Mutating a minibinder against a COMM domain-containing protein

The target is a COMM domain-containing protein from Panagrolaimidae.

Target sequence: MSAFSLSPGSKRGIQLIQQIPASKLIKISESILSNLPSTKIPSALEKDPSISNESNLSNAEFTLAVKTLISLWKQVVFHAMKPGDFQNELEGLEFNQGCIDSLVQFWTSNGEATLSRLRSRSCSGVPEFKELNWGIAIERANTFEPKKREVKAMIAIDTSDGKKFTKLNFEQLQKLHYDLQTVQNRMDSITR

Starting binder sequence: SPPNRVPIEIVFDDDDEEIVAAFAAFAHHFASRSPAVKSILLLGGRDDDGRLVLEVDIEFREPN

Folding the sequences together gives this model.
Amino acid sequence: MSAFSLSPGSKRGIQLIQQIPASKLIKISESILSNLPSTKIPSALEKDPSISNESNLSNAEFTLAVKTLISLWKQVVFHAMKPGDFQNELEGLEFNQGCIDSLVQFWTSNGEATLSRLRSRSCSGVPEFKELNWGIAIERANTFEPKKREVKAMIAIDTSDGKKFTKLNFEQLQKLHYDLQTVQNRMDSITR
Amino acid sequence: SPPNRVPIEIVFDDDDEEIVAAFAAFAHHFASRSPAVKSILLLGGRDDDGRLVLEVDIEFREPN
């Protein structure tokens, strides 16, 4: 699979999306893109049950279809997919041509405006960062692997919404280090 | 992708969406204080295994 990283159950979600009439699919997609960067189901869809009633899907089926479509649009936006690449990806996911034509036409018409809005807004609207701290933790193996030790980085981030903690294993830490080095190299090449 | 953009994906073993928001706050703070950064895109989500992710795409200004 190319650029799409969809959740388990994506095949069923894709089948359900194709049962939604094209006109409603476009309205749902408008709501999803307008709701980004939030990936929750848009409240406009929850407040207007006429869309779900016209799809011949149960509430659970409609929810799965919308969640699958949210995941799809998130990937399209993140990768800034060109319409031709989007079409190829949808063909690889075995969407029918009518559905492909509708989604690709919608993205062609709305994609650049959506991307421009999101990059503007992504510089605001998050909690205020205060401080980042880190440390090293050693986690003991269980009784079946008594000599196994795993070293993890503990990361603490203090924000206006509180202090949050996470742990990164060695592989996650290596990836983060590589990504941050890439960022630093780009900054150095520009600010010289 | 364009040479002036750097994609980053941070995967979390925690199931607390507030950790994603905290990392987004850090990334936004970085972007707001870095004159080399033109814009930043921050998207939350989950990967195929159901783990929380933060997807970051940093757009840098053109070289001088």

Every structure and every verdict on binding here comes from prediction, not measurement.

1. L43I, in the binder's second strand, is predicted to leave binding about the same. Leucine lies against target P37, K74 and F78, whereas isoleucine, branched closer to the backbone, keeps only F78. The wider reach seems dispensable, and the starting design remains the incumbent, the best so far and the parent of the next mutant.

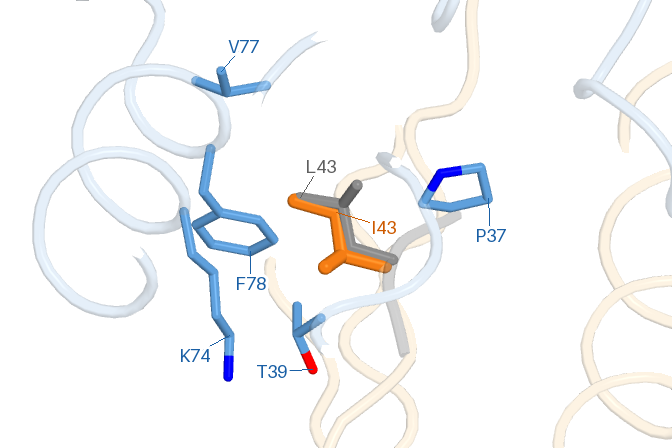
L43I beside target P37, K74 and F78, with the old side chain gray, the new one orange and target residues blue. Throughout, dashed lines are the polar contacts of just the one model drawn; the text goes by what most predictions agree on, which may be fewer bonds.

2. The loop mutant D48S is about as likely to bind as the incumbent, by the model. Aspartate only grazes target S5 and serine makes no lasting contact, so the position appears peripheral. The mutation is not kept.

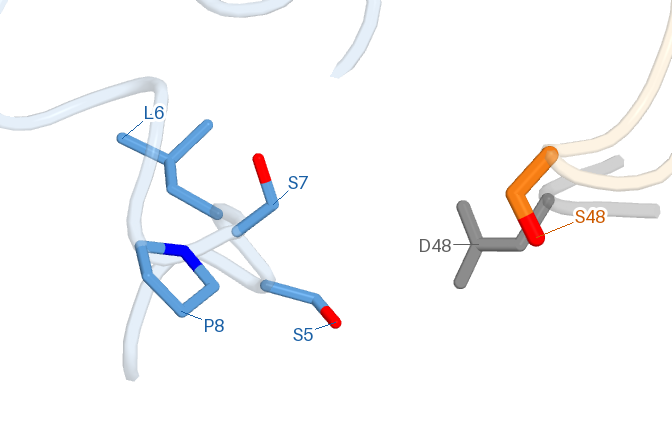
D48S near target S5, L6, S7 and P8.

3. G45E, in the second strand, is predicted to boost binding. Glycine hardly reaches target K74, but glutamate rests against it and forms a salt bridge. Elsewhere, binder F26 and F30 gain packing on target L180, and binder I8 on target V183, although some other contacts lapse. Both charge pairing and better hydrophobic seating may contribute. This mutant becomes the incumbent.

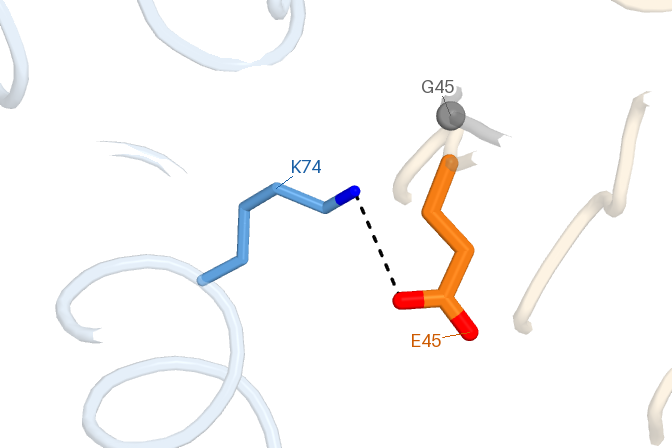
G45E with target K74.

4. With F26L in its helix, the design is expected to be a weaker binder. Phenylalanine spans target F129, L132 and L180, while leucine retains only F129. Binder F30 also loses target L180 and V183. Hydrophobicity alone seems insufficient here without the ring's size and shape, and F26 stays.

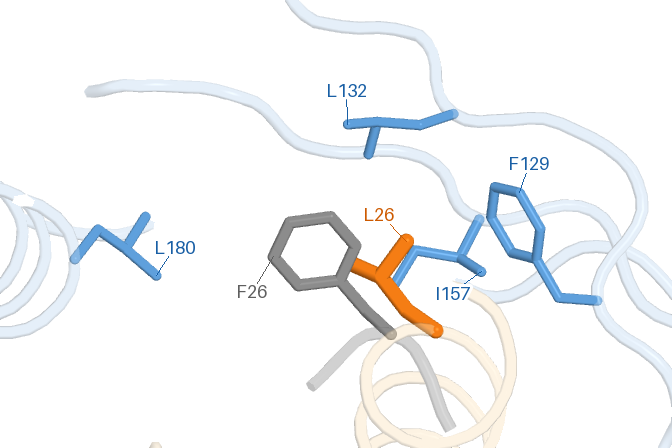
F26L among target F129, L132, I157 and L180.

5. R33Q, further along the helix, makes little difference to predicted binding. Arginine donates a hydrogen bond to target Q184, and the shorter glutamine finds no regular partner. That bond apparently adds little, and the incumbent stands.

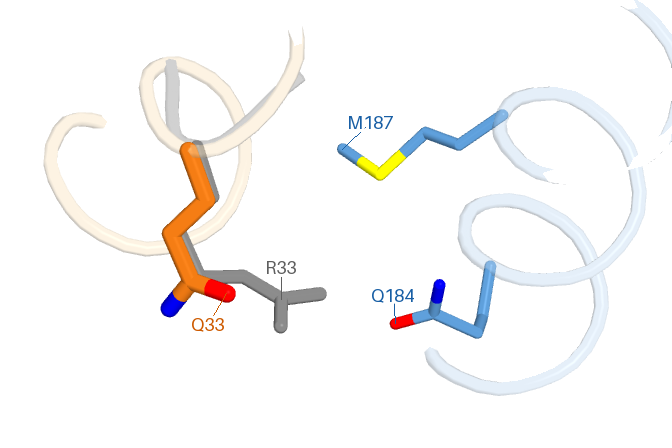
R33Q near target Q184 and M187.

6. The loop mutation A36L is predicted to diminish binding. Alanine sits against target I190, whereas leucine meets M187 and T191 instead. Binder F26 and F30 both lose target L180, suggesting that the added bulk disturbs the seating of the nearby helix. Alanine is retained.

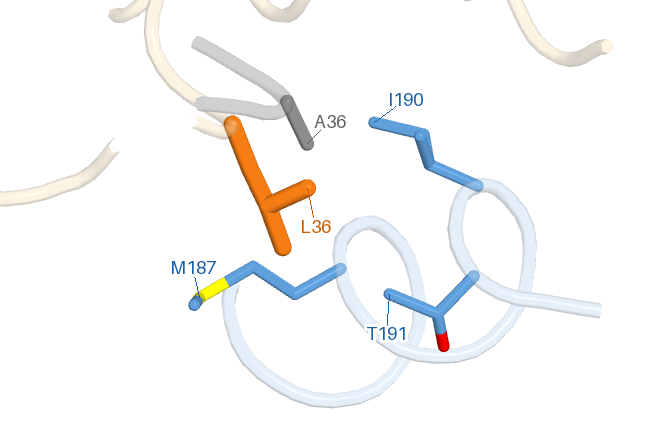
A36L beside target M187, I190 and T191.

7. H28N+R61L is less likely to bind, by the model. In the helix, histidine hydrogen-bonds to the backbone of target R121 and C123; asparagine keeps the bond to C123 alone and shifts its packing toward S122 and V126. Binder loop residue 61 only brushes target I190 in either form. The lost bond may matter, but neither mutation is tested alone, and both are dropped.

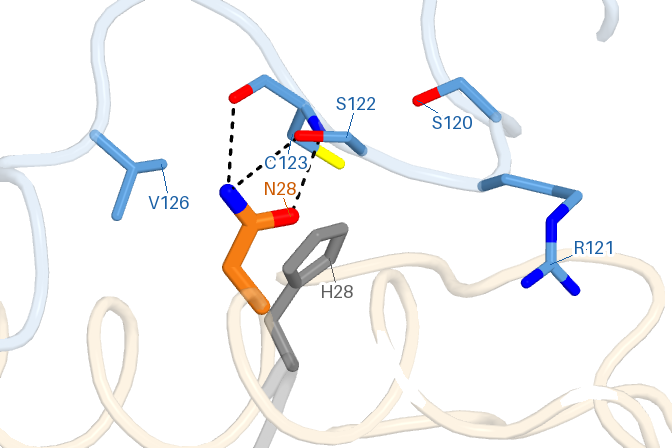
H28N with target R121, S122, C123 and V126.

8. E18R reverses a charge in the helix and leaves predicted binding essentially unchanged. The salt bridge to target K164 gives way to neighbouring positive charges, though packing on that lysine persists. This ion pair seems to count for little, and the incumbent is unchanged.

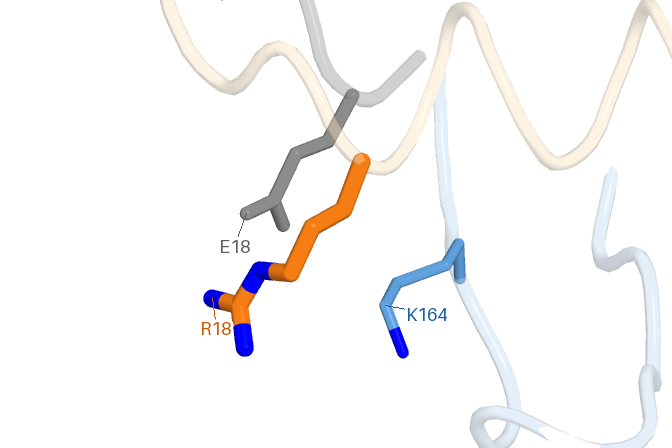
E18R with target K164.

9. The mutant R33H+E55F is expected to be a weaker binder. Histidine gives up the helix's hydrogen bond to target Q184, while phenylalanine in the third strand lies on target F78, as glutamate does. Binder F26 also loses target L180. Since R33Q sheds the same bond harmlessly, suspicion falls on E55F, but histidine could carry its own cost. Neither is kept.

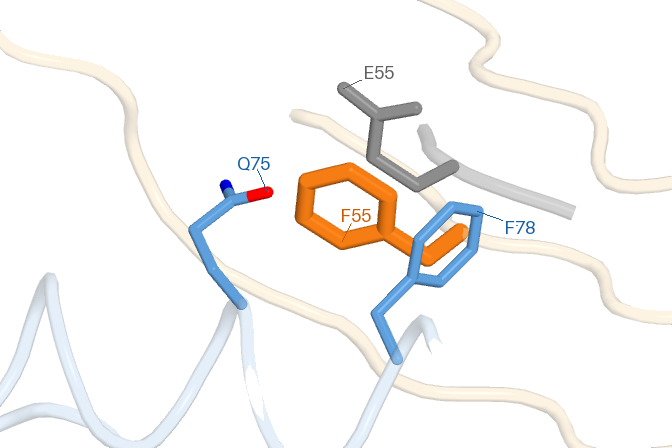
E55F near target Q75 and F78.

10. F30L+R33Q, both in the helix, is predicted to diminish binding. The phenylalanine ring covers target L180 and V183, whereas leucine has no stable contact, and glutamine again lacks the bond to target Q184. Because R33Q alone is neutral, loss of the ring is the likely cause. The pair is discarded.

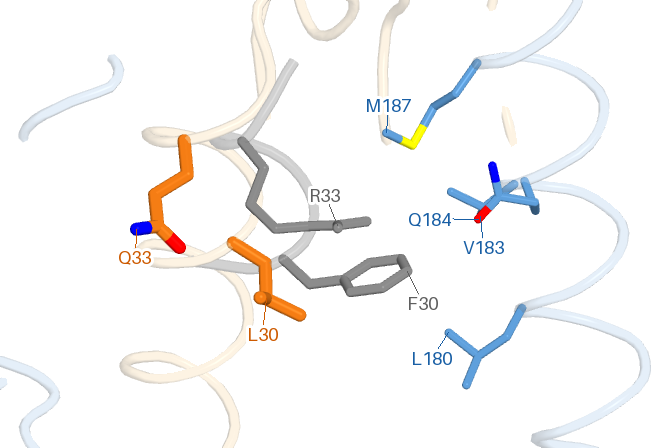
F30L+R33Q beside target L180, V183, Q184 and M187.

11. A21R+L42H is more likely to bind, by the model. In the helix, alanine's packing on target P127 gives way to glancing contacts between arginine and target G125, V126 and P127. Binder residue 42, in the second strand, only skims the target before and after. These local contacts do not explain the gain, which may arise in the first strand: binder E9 adds a backbone hydrogen bond to target D179, and binder I10 and F12 settle on target K175 and T166, respectively. Both mutations pass into the new incumbent.

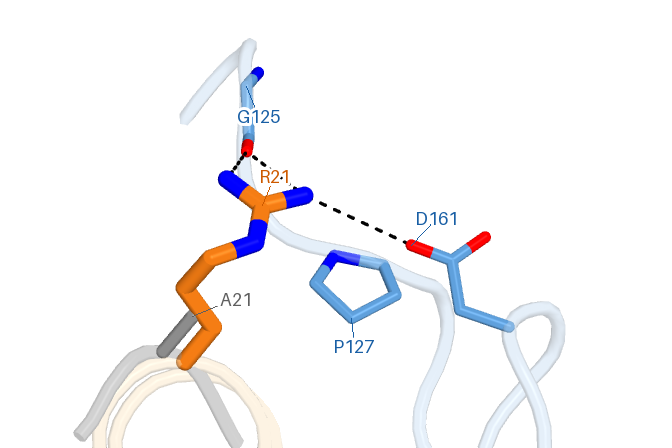
A21R near target G125, P127 and D161.

12. P3F, in the N-terminal loop, is expected to give neither a stronger nor a weaker binder. Either residue hydrogen-bonds to target R186 through its backbone, which probably explains the indifference to the side chain. Proline stays.

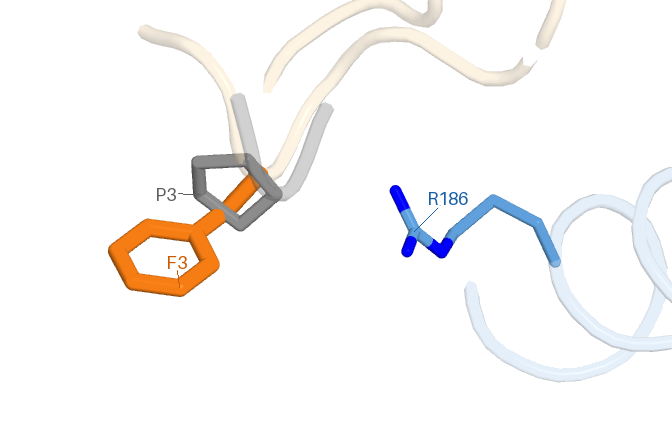
P3F with target R186.

13. R5D, in the first strand, has no clear effect on predicted binding. Arginine bonds to the backbone of target H79 but lies near the positive target R119; aspartate trades that bond for a salt bridge with R119. Gain and loss may cancel, and the mutation is not adopted.

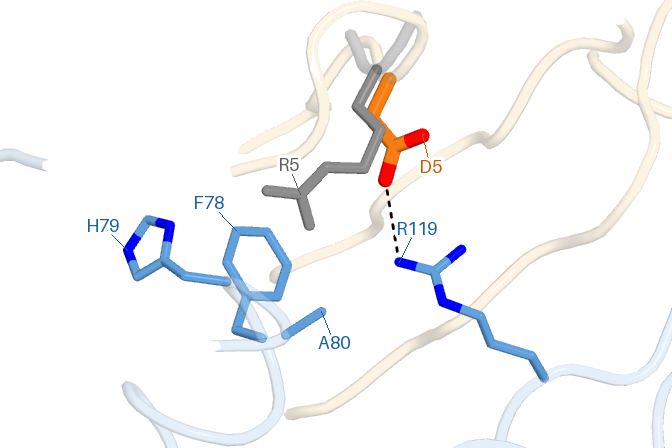
R5D among target F78, H79, A80 and R119.

14. With F12M+F26H, the design is less likely to bind, by the model. In the first strand, methionine only grazes target T166 and L168, where phenylalanine packs. In the helix, histidine keeps target F129 and L132 but loses L180, as does binder F30. A smaller, polar ring plausibly suits this patch poorly, though either mutation could be responsible. Both phenylalanines are retained.

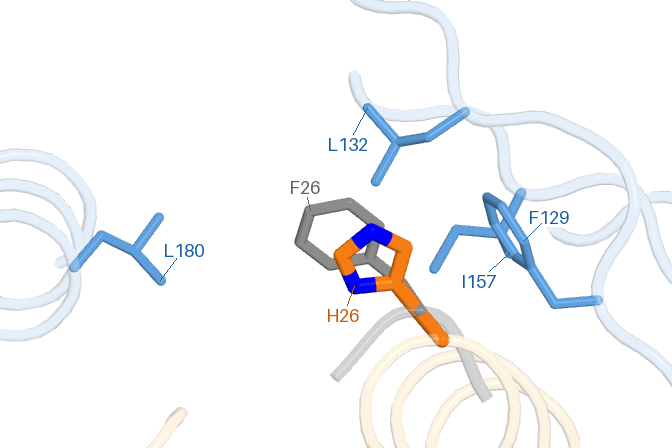
F26H among target F129, L132, I157 and L180.

15. R5E+D57T is predicted to bind about as well as the incumbent. Glutamate in the first strand gains a salt bridge to target R119, while threonine in the third gives up aspartate's bridge and backbone hydrogen bond to that residue, keeping only target F78. The arginine in effect changes partners, perhaps an even exchange. Neither mutation is carried forward.

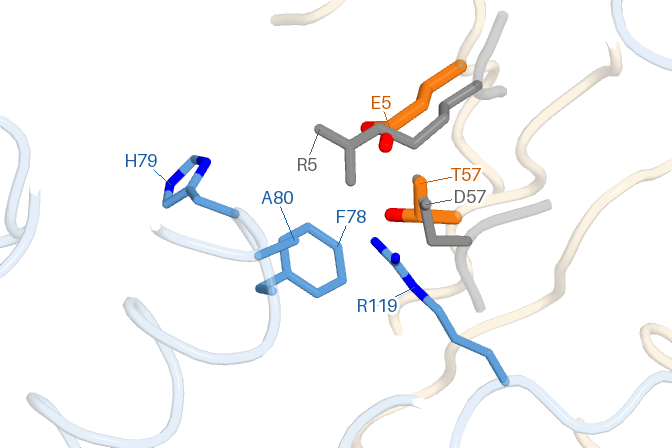
R5E+D57T near target F78, H79 and R119.

16. E18G+L41R is expected to be a stronger binder. The local contacts do not explain why: glycine removes the helix's salt bridge to target K164, and arginine in the second strand abandons leucine's packing on target V77, F78, L118 and R119 while placing a like charge near R119. Gains elsewhere may compensate, as binder D14 packs against target T166, binder I19 against target K164, and binder E45 regains its salt bridge to target K74. The double mutant becomes the incumbent.

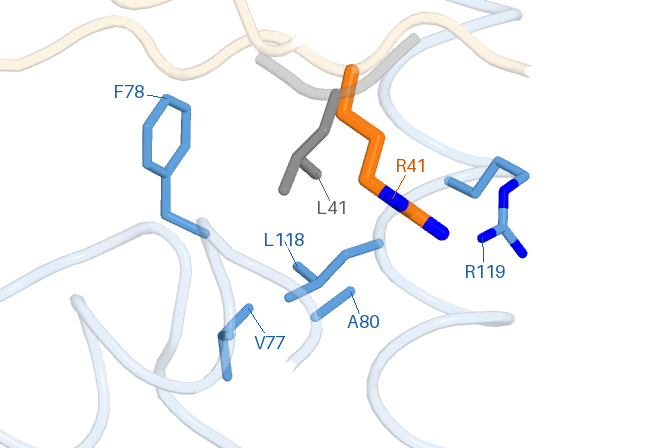
L41R beside target V77, F78, L118 and R119.

17. A31N+E45T is predicted to diminish binding sharply. Asparagine in the helix loses only a faint contact with target M187. Threonine in the second strand still touches target K74 but cannot form a salt bridge, and binder E55 pairs with the lysine instead. Binder F26 and F30 also lose target L180. This undoes gains seen with G45E and points to E45T, although A31N cannot be excluded. The incumbent stands.

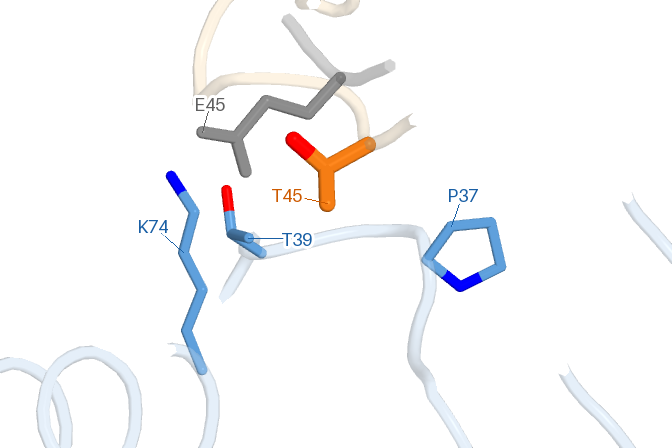
E45T near target P37, T39 and K74.

18. The mutant F26L+D57L is less likely to bind, by the model. Leucine in the third strand keeps target F78 and adds H79. Leucine in the helix again loses target L132 and L180, and binder F30 again comes off target L180 and V183. The resemblance to F26L alone suggests that this mutation is enough to explain the decline. Neither is kept.

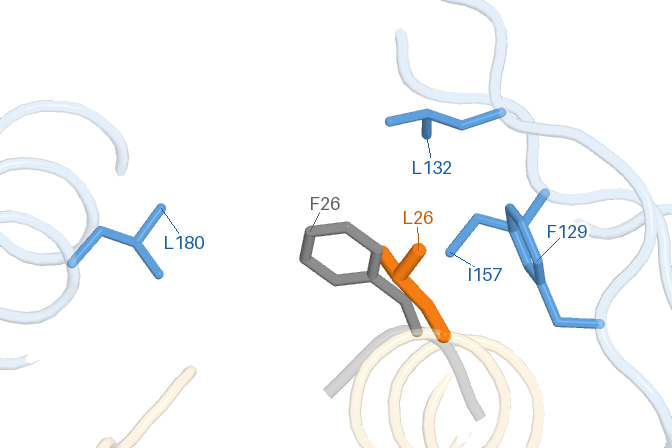
F26L with target F129, L132, I157 and L180.

The best design overall carries E18G+A21R+L41R+L42H+G45E. It is expected to be a far stronger binder than the starting design, and its interface is predicted with confidence.

Final binder sequence: SPPNRVPIEIVFDDDDEGIVRAFAAFAHHFASRSPAVKSIRHLGERDDDGRLVLEVDIEFREPN

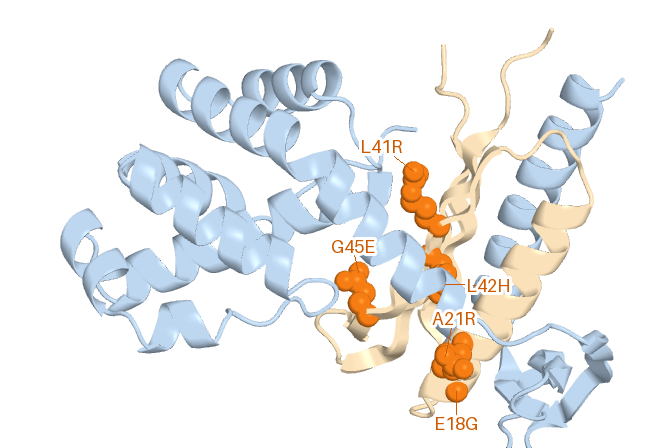
The final complex, with the target pale blue, the binder pale orange and side chains that differ from the start as orange spheres.

Against this target, the predictions favor large aromatic side chains on the binder's helix: F26 against target F129, L132 and L180, and F30 against target L180 and V183. Every mutant predicted to be weaker loses some packing on target L180. Binder F23, on target I155 and I157, and binder I8, I58 and F60, around target V183, extend this hydrophobic surface, though none is tested by mutation.

Around that core, the predictions favor glutamate at binder position 45, facing target K74, and a small residue at binder position 36. A21R+L42H and E18G+L41R are supported only as pairs. In the final model, binder R21 bonds to the backbone of target G125 and forms a salt bridge with target D161, while binder H42 hydrogen-bonds to target S122. Not every ion pair matters, since charge reversals at binder positions 5 and 18 leave predicted binding about the same. What the predictions argue against is shrinking the binder's rings at 26 and 30, adding bulk at 36 and, probably, removing the negative charge at 45.